# Nanobody substitutions against a glyoxalase-like domain

The target is a glyoxalase-like domain from Mycobacteriaceae.

Target sequence: MLSLVVLYVADLDSSRRFYELLGLDLVEERHEGGPVHYSAQLPGGTVLELYPSGDRSVTHTRLGFMVRDRAAVAAALRSAGFTVKRQSLAIDPDGSRVEITDAEAISQRETDGALSAGLGRDEVTWLDDGDRVERP

Starting nanobody, numbered sequentially: QVQLQESGGGLVQAGGSLRLSCAASGSIISGNTPGWYRQAPGKQRELVAAISPKGVTLYANSVKGRFTISRDNAANTVYLQMNSLKPEDTAVYYCNVAEALSDDDYEIYWGQGTQVTVSS

Structure prediction before any mutation:
């Protein structure tokens, strides 16, 4: 089970702004003897961290995030000056590709209207209820 | 040609409340994702809140639980209710709408901004 992902980034503030717009709750941390970094717990318990790259190469990878409303996230990212292609493929500050997937079935089930932060950060099993039936 | 007009800003004491309104000159609120952004002196503009056509909201972590975005499609208007205001909330607040024209083409409309000043 994946428990930790670390992204080495050139500019902590730029990366923090980017990933916060996906709905992550990034918290500043410092471990004994290490650099200041940001940490967020993803739905399902995986931790994502942003570390300064220093002299090493920045992370260049591809990630996918499920969000409650892809159009809202794309609008927010574009309004902040980040590149989003096809309303679904964001480019993070270091060139990593971030796919944004709409978790439409989950947002319909959360109908109380008190939803905050348009992202189902704390729930991994949104799509398990009855809509997984026909997919090959 | 599309114009967004913010109103409701002003001076308020810490702990107070304000309600911002953003009126659009055309029918661009319906079907799109309007939002509120703010810029304090010497800082970059940052997201405060956005609301999708489905009513799904996105909030900056710093305002969760204190601010509420809402929309009235028939009135072409977006609102921001700001409660428990703090001096850190002092900024110019901008309404925007990001309109997707195609998969890779979009247009972003910004209002002129309204000042919110929270005194301690």
């Amino acid at each position: 089970m994946l428990s930790l992902v670390v992204l080495y980034v050139a500019d902590l503030d730029s990366s923090r702004r980017f990933y916060e717009l996906l709905g992550l709750d990034l918290v500043e941390e410092r471990h004994e003897g290490g650099p200041v970094h940001y940490s967020a717990q993803l739905p399902g318990g995986t931790v994502l961290e942003l570390y300064p790259s220093g002299d090493r190469s920045v992370t260049h990878t591809r990630l996918g995030f499920m969000v409650r409303d892809r159009a809202a996230v794309a609008a927010a990212l574009r309004s902040a000056g980040f590149t989003v292609k096809r309303q679904s493929l964001a480019i993070d500050p270091d060139g990593s590709r971030v796919e944004i997937t709409d978790a439409e079935a989950i947002s319909q089930r959360e109908t109380d209207g008190a939803l905050s932060a348009g992202l189902g950060r704390d729930e991994v099993t949104w799509l398990d209820d009855g809509d997984r039936v026909e997919r090959p | 040609q599309v114009q967004l007009q913010e109103s409701g800003g002003g001076l308020v004491q810490a702990g107070g409340s304000l309600r911002l309104s953003c009126a659009a000159s055309g029918s661009i609120i319906s079907g799109n994702t309007p939002g509120w952004y703010r810029q304090a002196p010497g800082k970059q503009r940052e997201l405060v809140a956005a609301i999708s056509p489905k009513g799904v909201t996105l909030y900056a972590n710093s305002v969760k639980g204190r601010f509420t975005i809402s929309r009235d499609n028939a009135a072409n208007t977006v609102y921001l209710q700001m409660n428990s205001l703090k001096p850190e909330d002092t900024a110019v607040y901008y309404c925007n709408v990001a309109e997707a024209l195609s998969d890779d083409d979009y247009e972003i409309y910004w209002g002129q901004g309204t000042q919110v000043t929270v005194s301690s």

All structures and binding effects here, however plausible, are computed rather than measured.

## S52G, V56T and L58I

In the binder's CDR2, S52 hydrogen-bonds to target D69, V56 rests against R68 and D69, and L58 only grazes L21, A72 and A76. Replacing all three is predicted to be helpful, and this variant becomes the parent. G52 gives up the hydrogen bond and T56 keeps only D69, but I58 settles against target A72 and V73. Closer nonpolar packing on this helix may outweigh the losses.

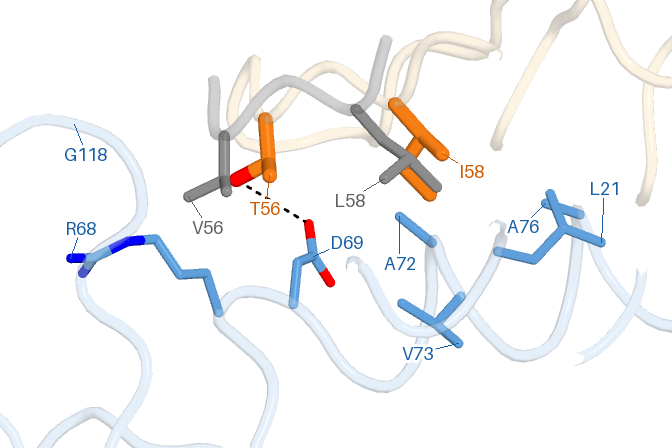
L58I and V56T near target D69, A72 and V73, with old side chains gray, new ones orange and target residues blue. In every panel, a dashed line is a polar contact in that particular model; a bond that most other predictions lack is treated as absent in the text.

## D103T and Y106R

In CDR3, binder D103 hydrogen-bonds through its backbone to target R78 and R86, while Y106 lies against R78. The pair of substitutions is predicted to be very harmful. No reliable binding mode emerges. An arginine beside target R78 could be repelled, and a branched threonine could distort the loop.

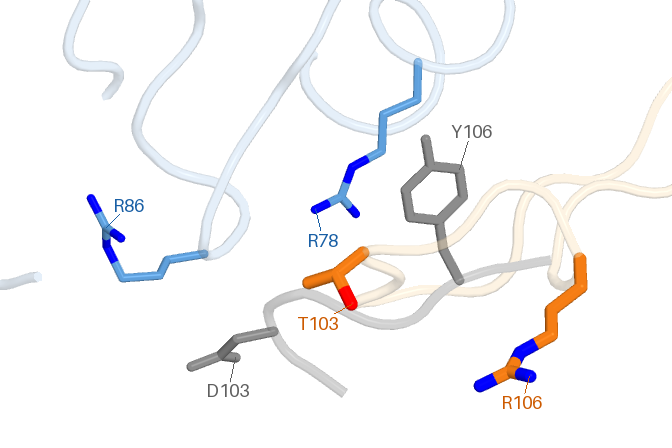
D103T and Y106R overlaid on the parent's pose, with target R78 and R86.

## G52A, P53G and D103S

Binder G52 and P53 sit loosely by target D69, while D103 holds R78 and R86. A strongly harmful effect is predicted. A52 remains peripheral, G53 has no lasting contact, and S103 loses the backbone hydrogen bonds. Losing this CDR3 anchor is a likely cause, although glycine may also loosen CDR2.

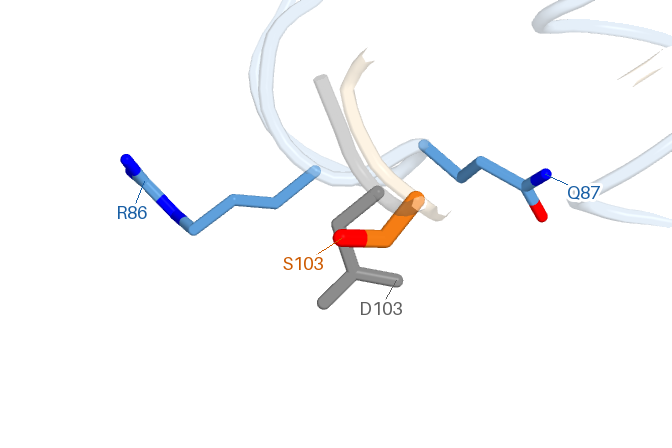
D103S beside target R86 and Q87.

## G52H, T56R and A100H

Binder G52 skims target D69 and A72, T56 contacts D69, and A100 lies just within reach of Q87. These substitutions are predicted to be very harmful, leaving the model without a dependable pose. Histidine may be too large for position 52, and R56 would approach target R68.

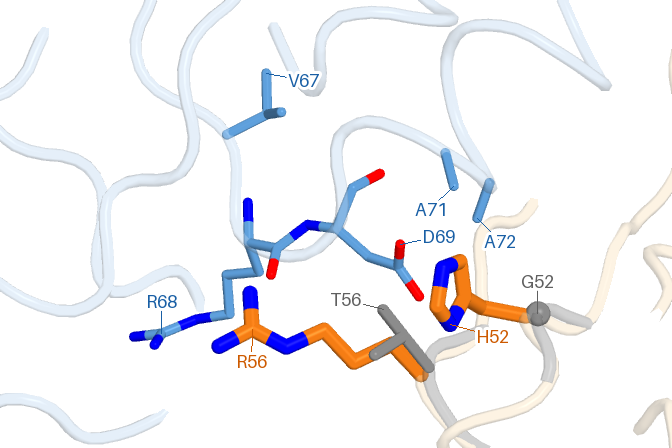
G52H and T56R overlaid on the parent's pose, with target R68, D69, A71 and A72.

## N96S, D103Y and I108Q

Binder N96 hydrogen-bonds to target S79, D103 to R78 and R86, and I108 leans on R78. The variant is predicted to be severely harmful, and its placement is uncertain. Three CDR3 contacts are altered at once, so the cause cannot be isolated.

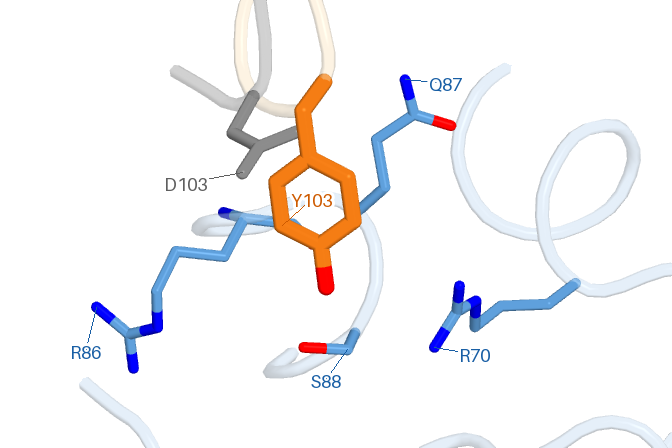
D103Y overlaid on the parent's pose, with target R86 and Q87.

## T56V, I58L and A98V

Binder T56 contacts target D69, I58 covers A72 and V73, and A98 meets A75. Restoring the two original CDR2 residues while enlarging A98 is predicted to be helpful, giving a new parent. V56 regains target R68, L58 retains A72 and V73, and V98 stays on A75. Binder Y37 also gains a hydrogen bond to target S79. Valine may cover the small A75 more fully, although the reversions could contribute.

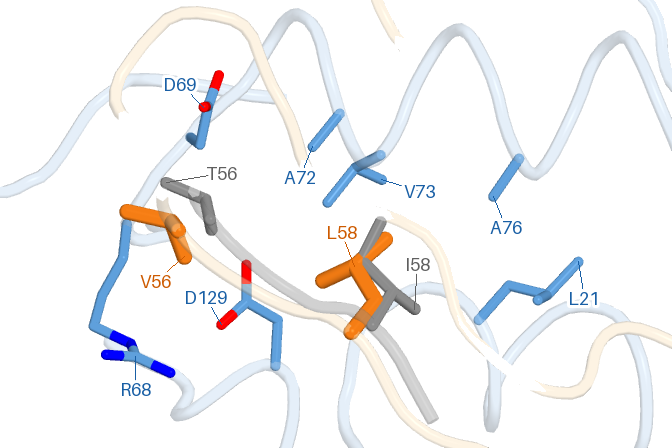
I58L and T56V near target R68, D69, A72 and V73.

## G55N, T57Y and I108T

Binder G55 and T57 make only glancing contact with target D69 and D129, respectively, and I108 rests on R78. The combination is predicted to be harmful. N55 and Y57 add little contact, T108 leaves the target, and the pose shifts, breaking the bond from binder Y37 to target S79. Threonine may be too short to reach R78.

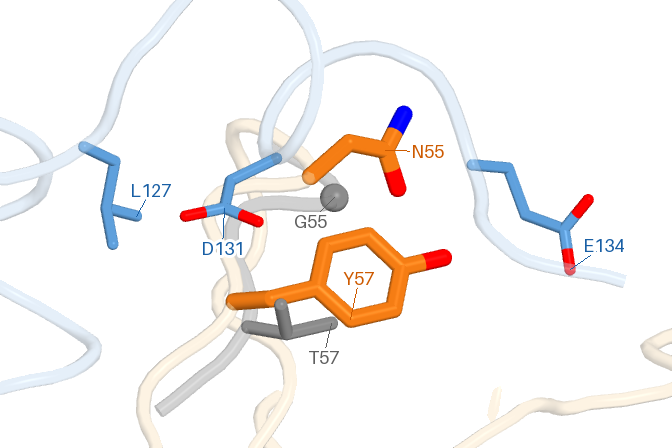
T57Y and G55N, with target L127, D131 and E134.

## G52A and T57P

Binder G52 is only marginally in touch with target D69 and A72, as is T57 with D129. The prediction for this pair is helpful, and both are carried forward. The A52 methyl group now fits against target A71 and A72, plausibly filling a small gap. P57 makes no persistent contact but may stiffen CDR2. The earlier loss with G52A therefore more likely reflects P53G or D103S.

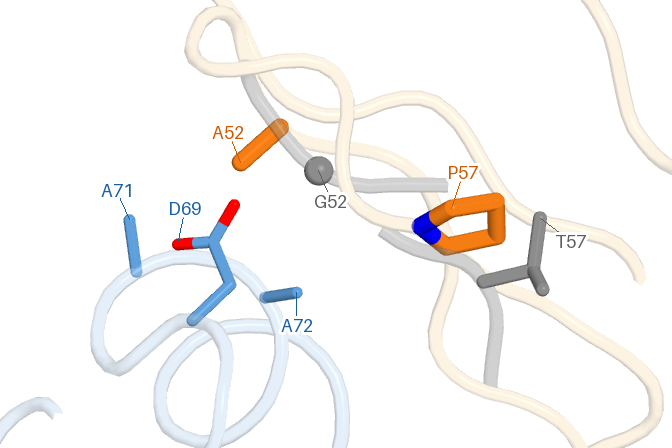
G52A and T57P, with target D69, A71 and A72.

## K54D, L58K and N96S

Binder K54 forms a salt bridge with target E104, hydrogen-bonds to the R68 backbone and contacts D69. L58 covers target A72 and V73, and N96 bonds to S79. Changing all three is predicted to be very harmful, with no credible complex. D54 would face acidic residues, and K58 would bring charge onto a nonpolar patch.

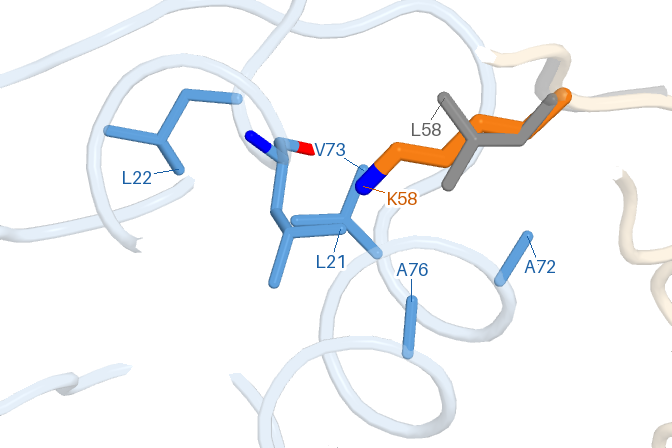
L58K overlaid on the parent's pose, with target L21, A72, V73 and A76.

## A50P and D104Y

Binder A50 brushes target A72, and D104 hydrogen-bonds to the R86 backbone. This variant is predicted to be harmful. P50 moves onto A72, and Y104 stacks against and bonds to R86. However, binder L58 loses target A72 and D103 loses its bond to R78, so the new contacts may displace more useful ones.

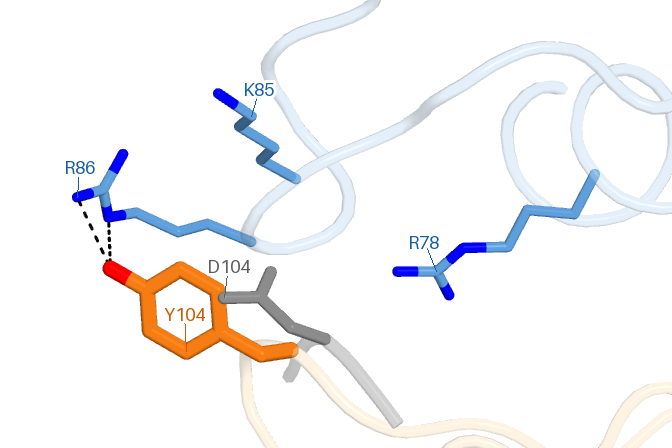
D104Y near target R78, K85 and R86.

## V98I and Y106L

Binder V98 sits on target A75, and Y106 on R78. Although both replacements are hydrophobic, they are predicted to be highly harmful. The model finds no convincing pose. Isoleucine may crowd the helix, or leucine may be a poor replacement for a flat ring against arginine.

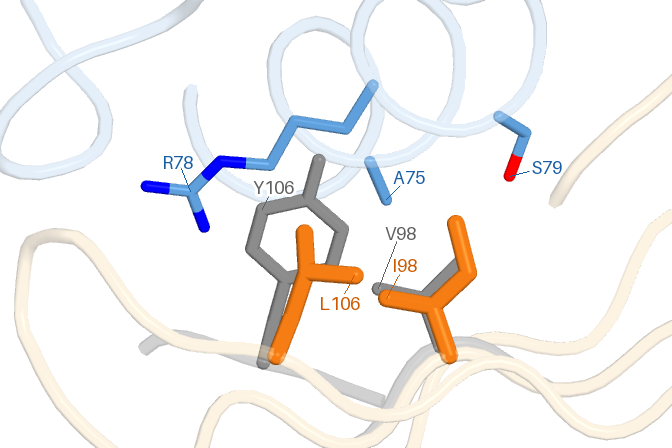
V98I and Y106L overlaid on the parent's pose, with target A75, R78 and S79.

## T33A, A52N and A100Q

Binder T33, in CDR1, contacts target A75, A52 meets A71 and A72, and A100 grazes Q87. The predicted effect is very harmful. A33 shifts to target A72, N52 hydrogen-bonds to D69, and Q100 bonds to R78 and Q87. These new bonds may not compensate for losing the close fit of A52 and the hold of binder K54 on target R68 and D69.

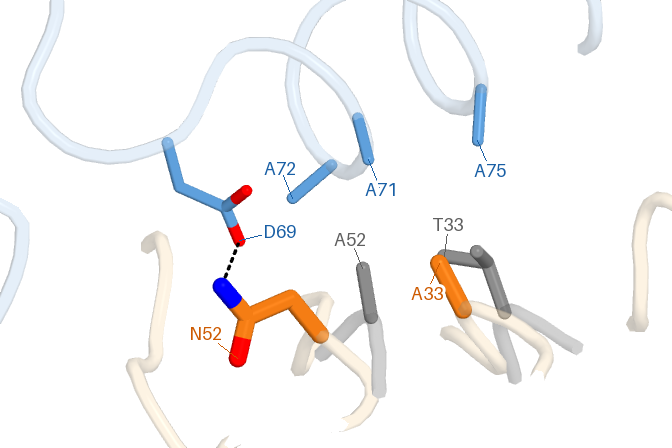
A52N and T33A near target D69, A71, A72 and A75.

## K54H, V56D and V98M

Binder K54 engages target R68, D69 and E104, V56 touches R68, and V98 covers A75. Together the substitutions are predicted to be strongly harmful. H54 keeps only faint contact with D69, D56 forms a salt bridge with R68, and M98 remains on A75. The nearby acidic D69 may offset the new bridge, or methionine may fit poorly.

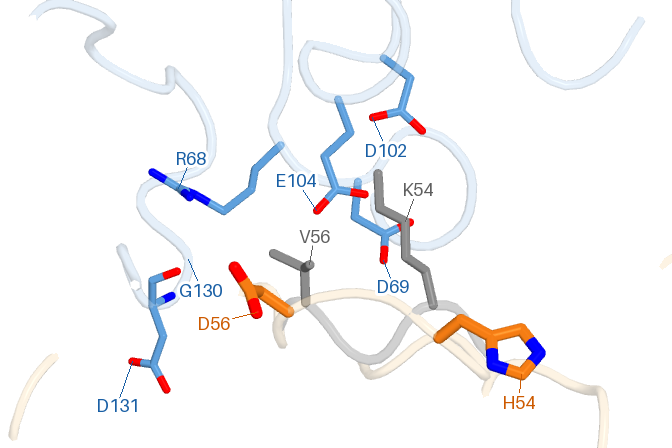
V56D and K54H near target R68, D69, D102 and E104.

## T33A and A100I

Binder T33 rests on target A75, while A100 scarcely reaches Q87. This pair is predicted to be harmless but no improvement, so the parent is kept. A33 draws back from A75, and I100 remains marginal. The earlier loss with T33A thus probably stems from A52N or A100Q.

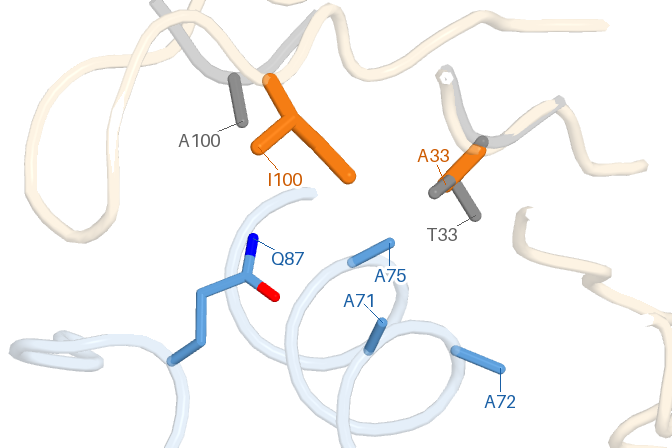
T33A and A100I, with target A75 and Q87.

## K54S and A100P

Binder K54 links to target R68, D69 and E104, and A100 sits at the edge of the site by Q87. These substitutions are predicted to be harmless, with no gain over the parent, which stays. S54 hydrogen-bonds to D69, and P100 just reaches R78. The salt bridge to E104 appears dispensable, perhaps because serine supplies another polar contact.

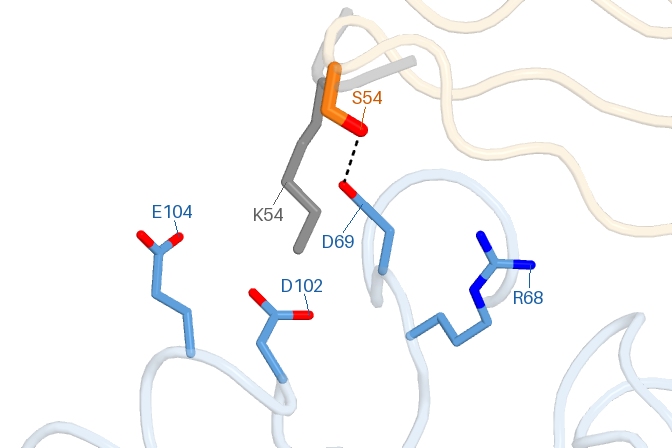
K54S near target R68, D69, D102 and E104.

## A52R, K54P and D104Q

Binder A52 fits against target A71 and A72, K54 engages R68, D69 and E104, and D104 bonds to the R86 backbone. The variant is predicted to be very harmful and has no well-defined pose. Arginine probably overfills position 52, while proline cannot donate a hydrogen bond at 54.

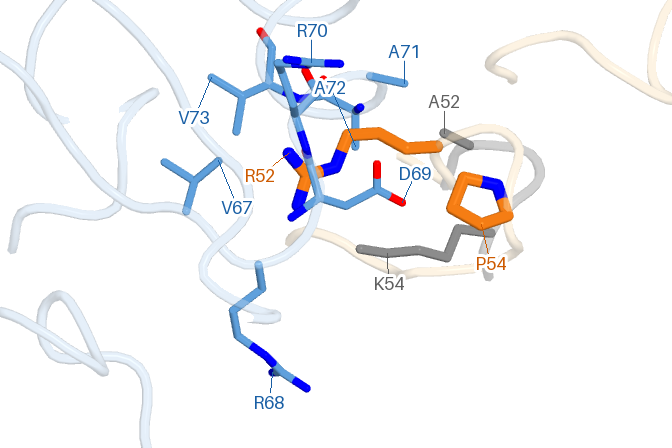
A52R and K54P overlaid on the parent's pose, with target R68, D69, A71 and A72.

## Final design

The best design is the parent produced by G52A and T57P. It differs from the start by S52A, T57P and A98V, and is predicted to bind far better, with a confidently modelled interface.

Final sequence: QVQLQESGGGLVQAGGSLRLSCAASGSIISGNTPGWYRQAPGKQRELVAAIAPKGVPLYANSVKGRFTISRDNAANTVYLQMNSLKPEDTAVYYCNVVEALSDDDYEIYWGQGTQVTVSS

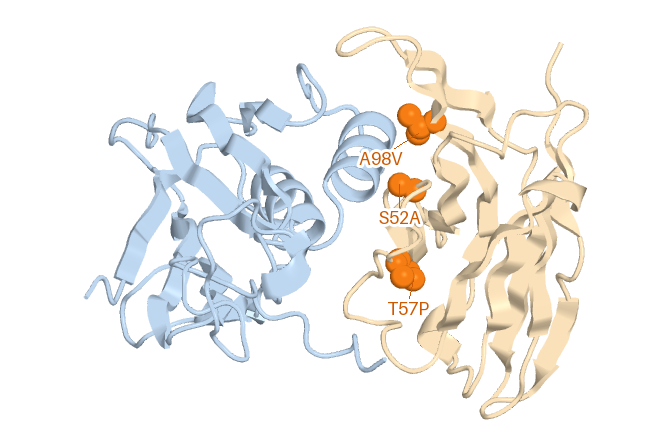
The final complex, with the target pale blue, the binder pale orange and side chains that differ from the start as orange spheres.

## What the target wants from a binder

The predictions favor closely fitted nonpolar side chains along the target's alanine-rich helix: binder alanine at 52 against A71 and A72, leucine or isoleucine at 58 against A72 and V73, and valine at 98 against A75. Binder Y37, N96 and W110 surround target S79, and L47 covers L21 and A76.

Around target R78 and R86, the predictions favor retaining binder D103 and D104 for hydrogen bonding and Y106 for its ring. Near target R68 and D69, lysine or serine suits binder position 54, and valine suits 56. Positions 33 and 100 tolerate some change.

Variants with bulk at 52, charge at 56 or 58, residues larger than valine at 98, or replacements at 103 or 106 all fare much worse in the predictions, though each carries other substitutions too. Extra hydrogen bonds or salt bridges do not by themselves improve predicted binding.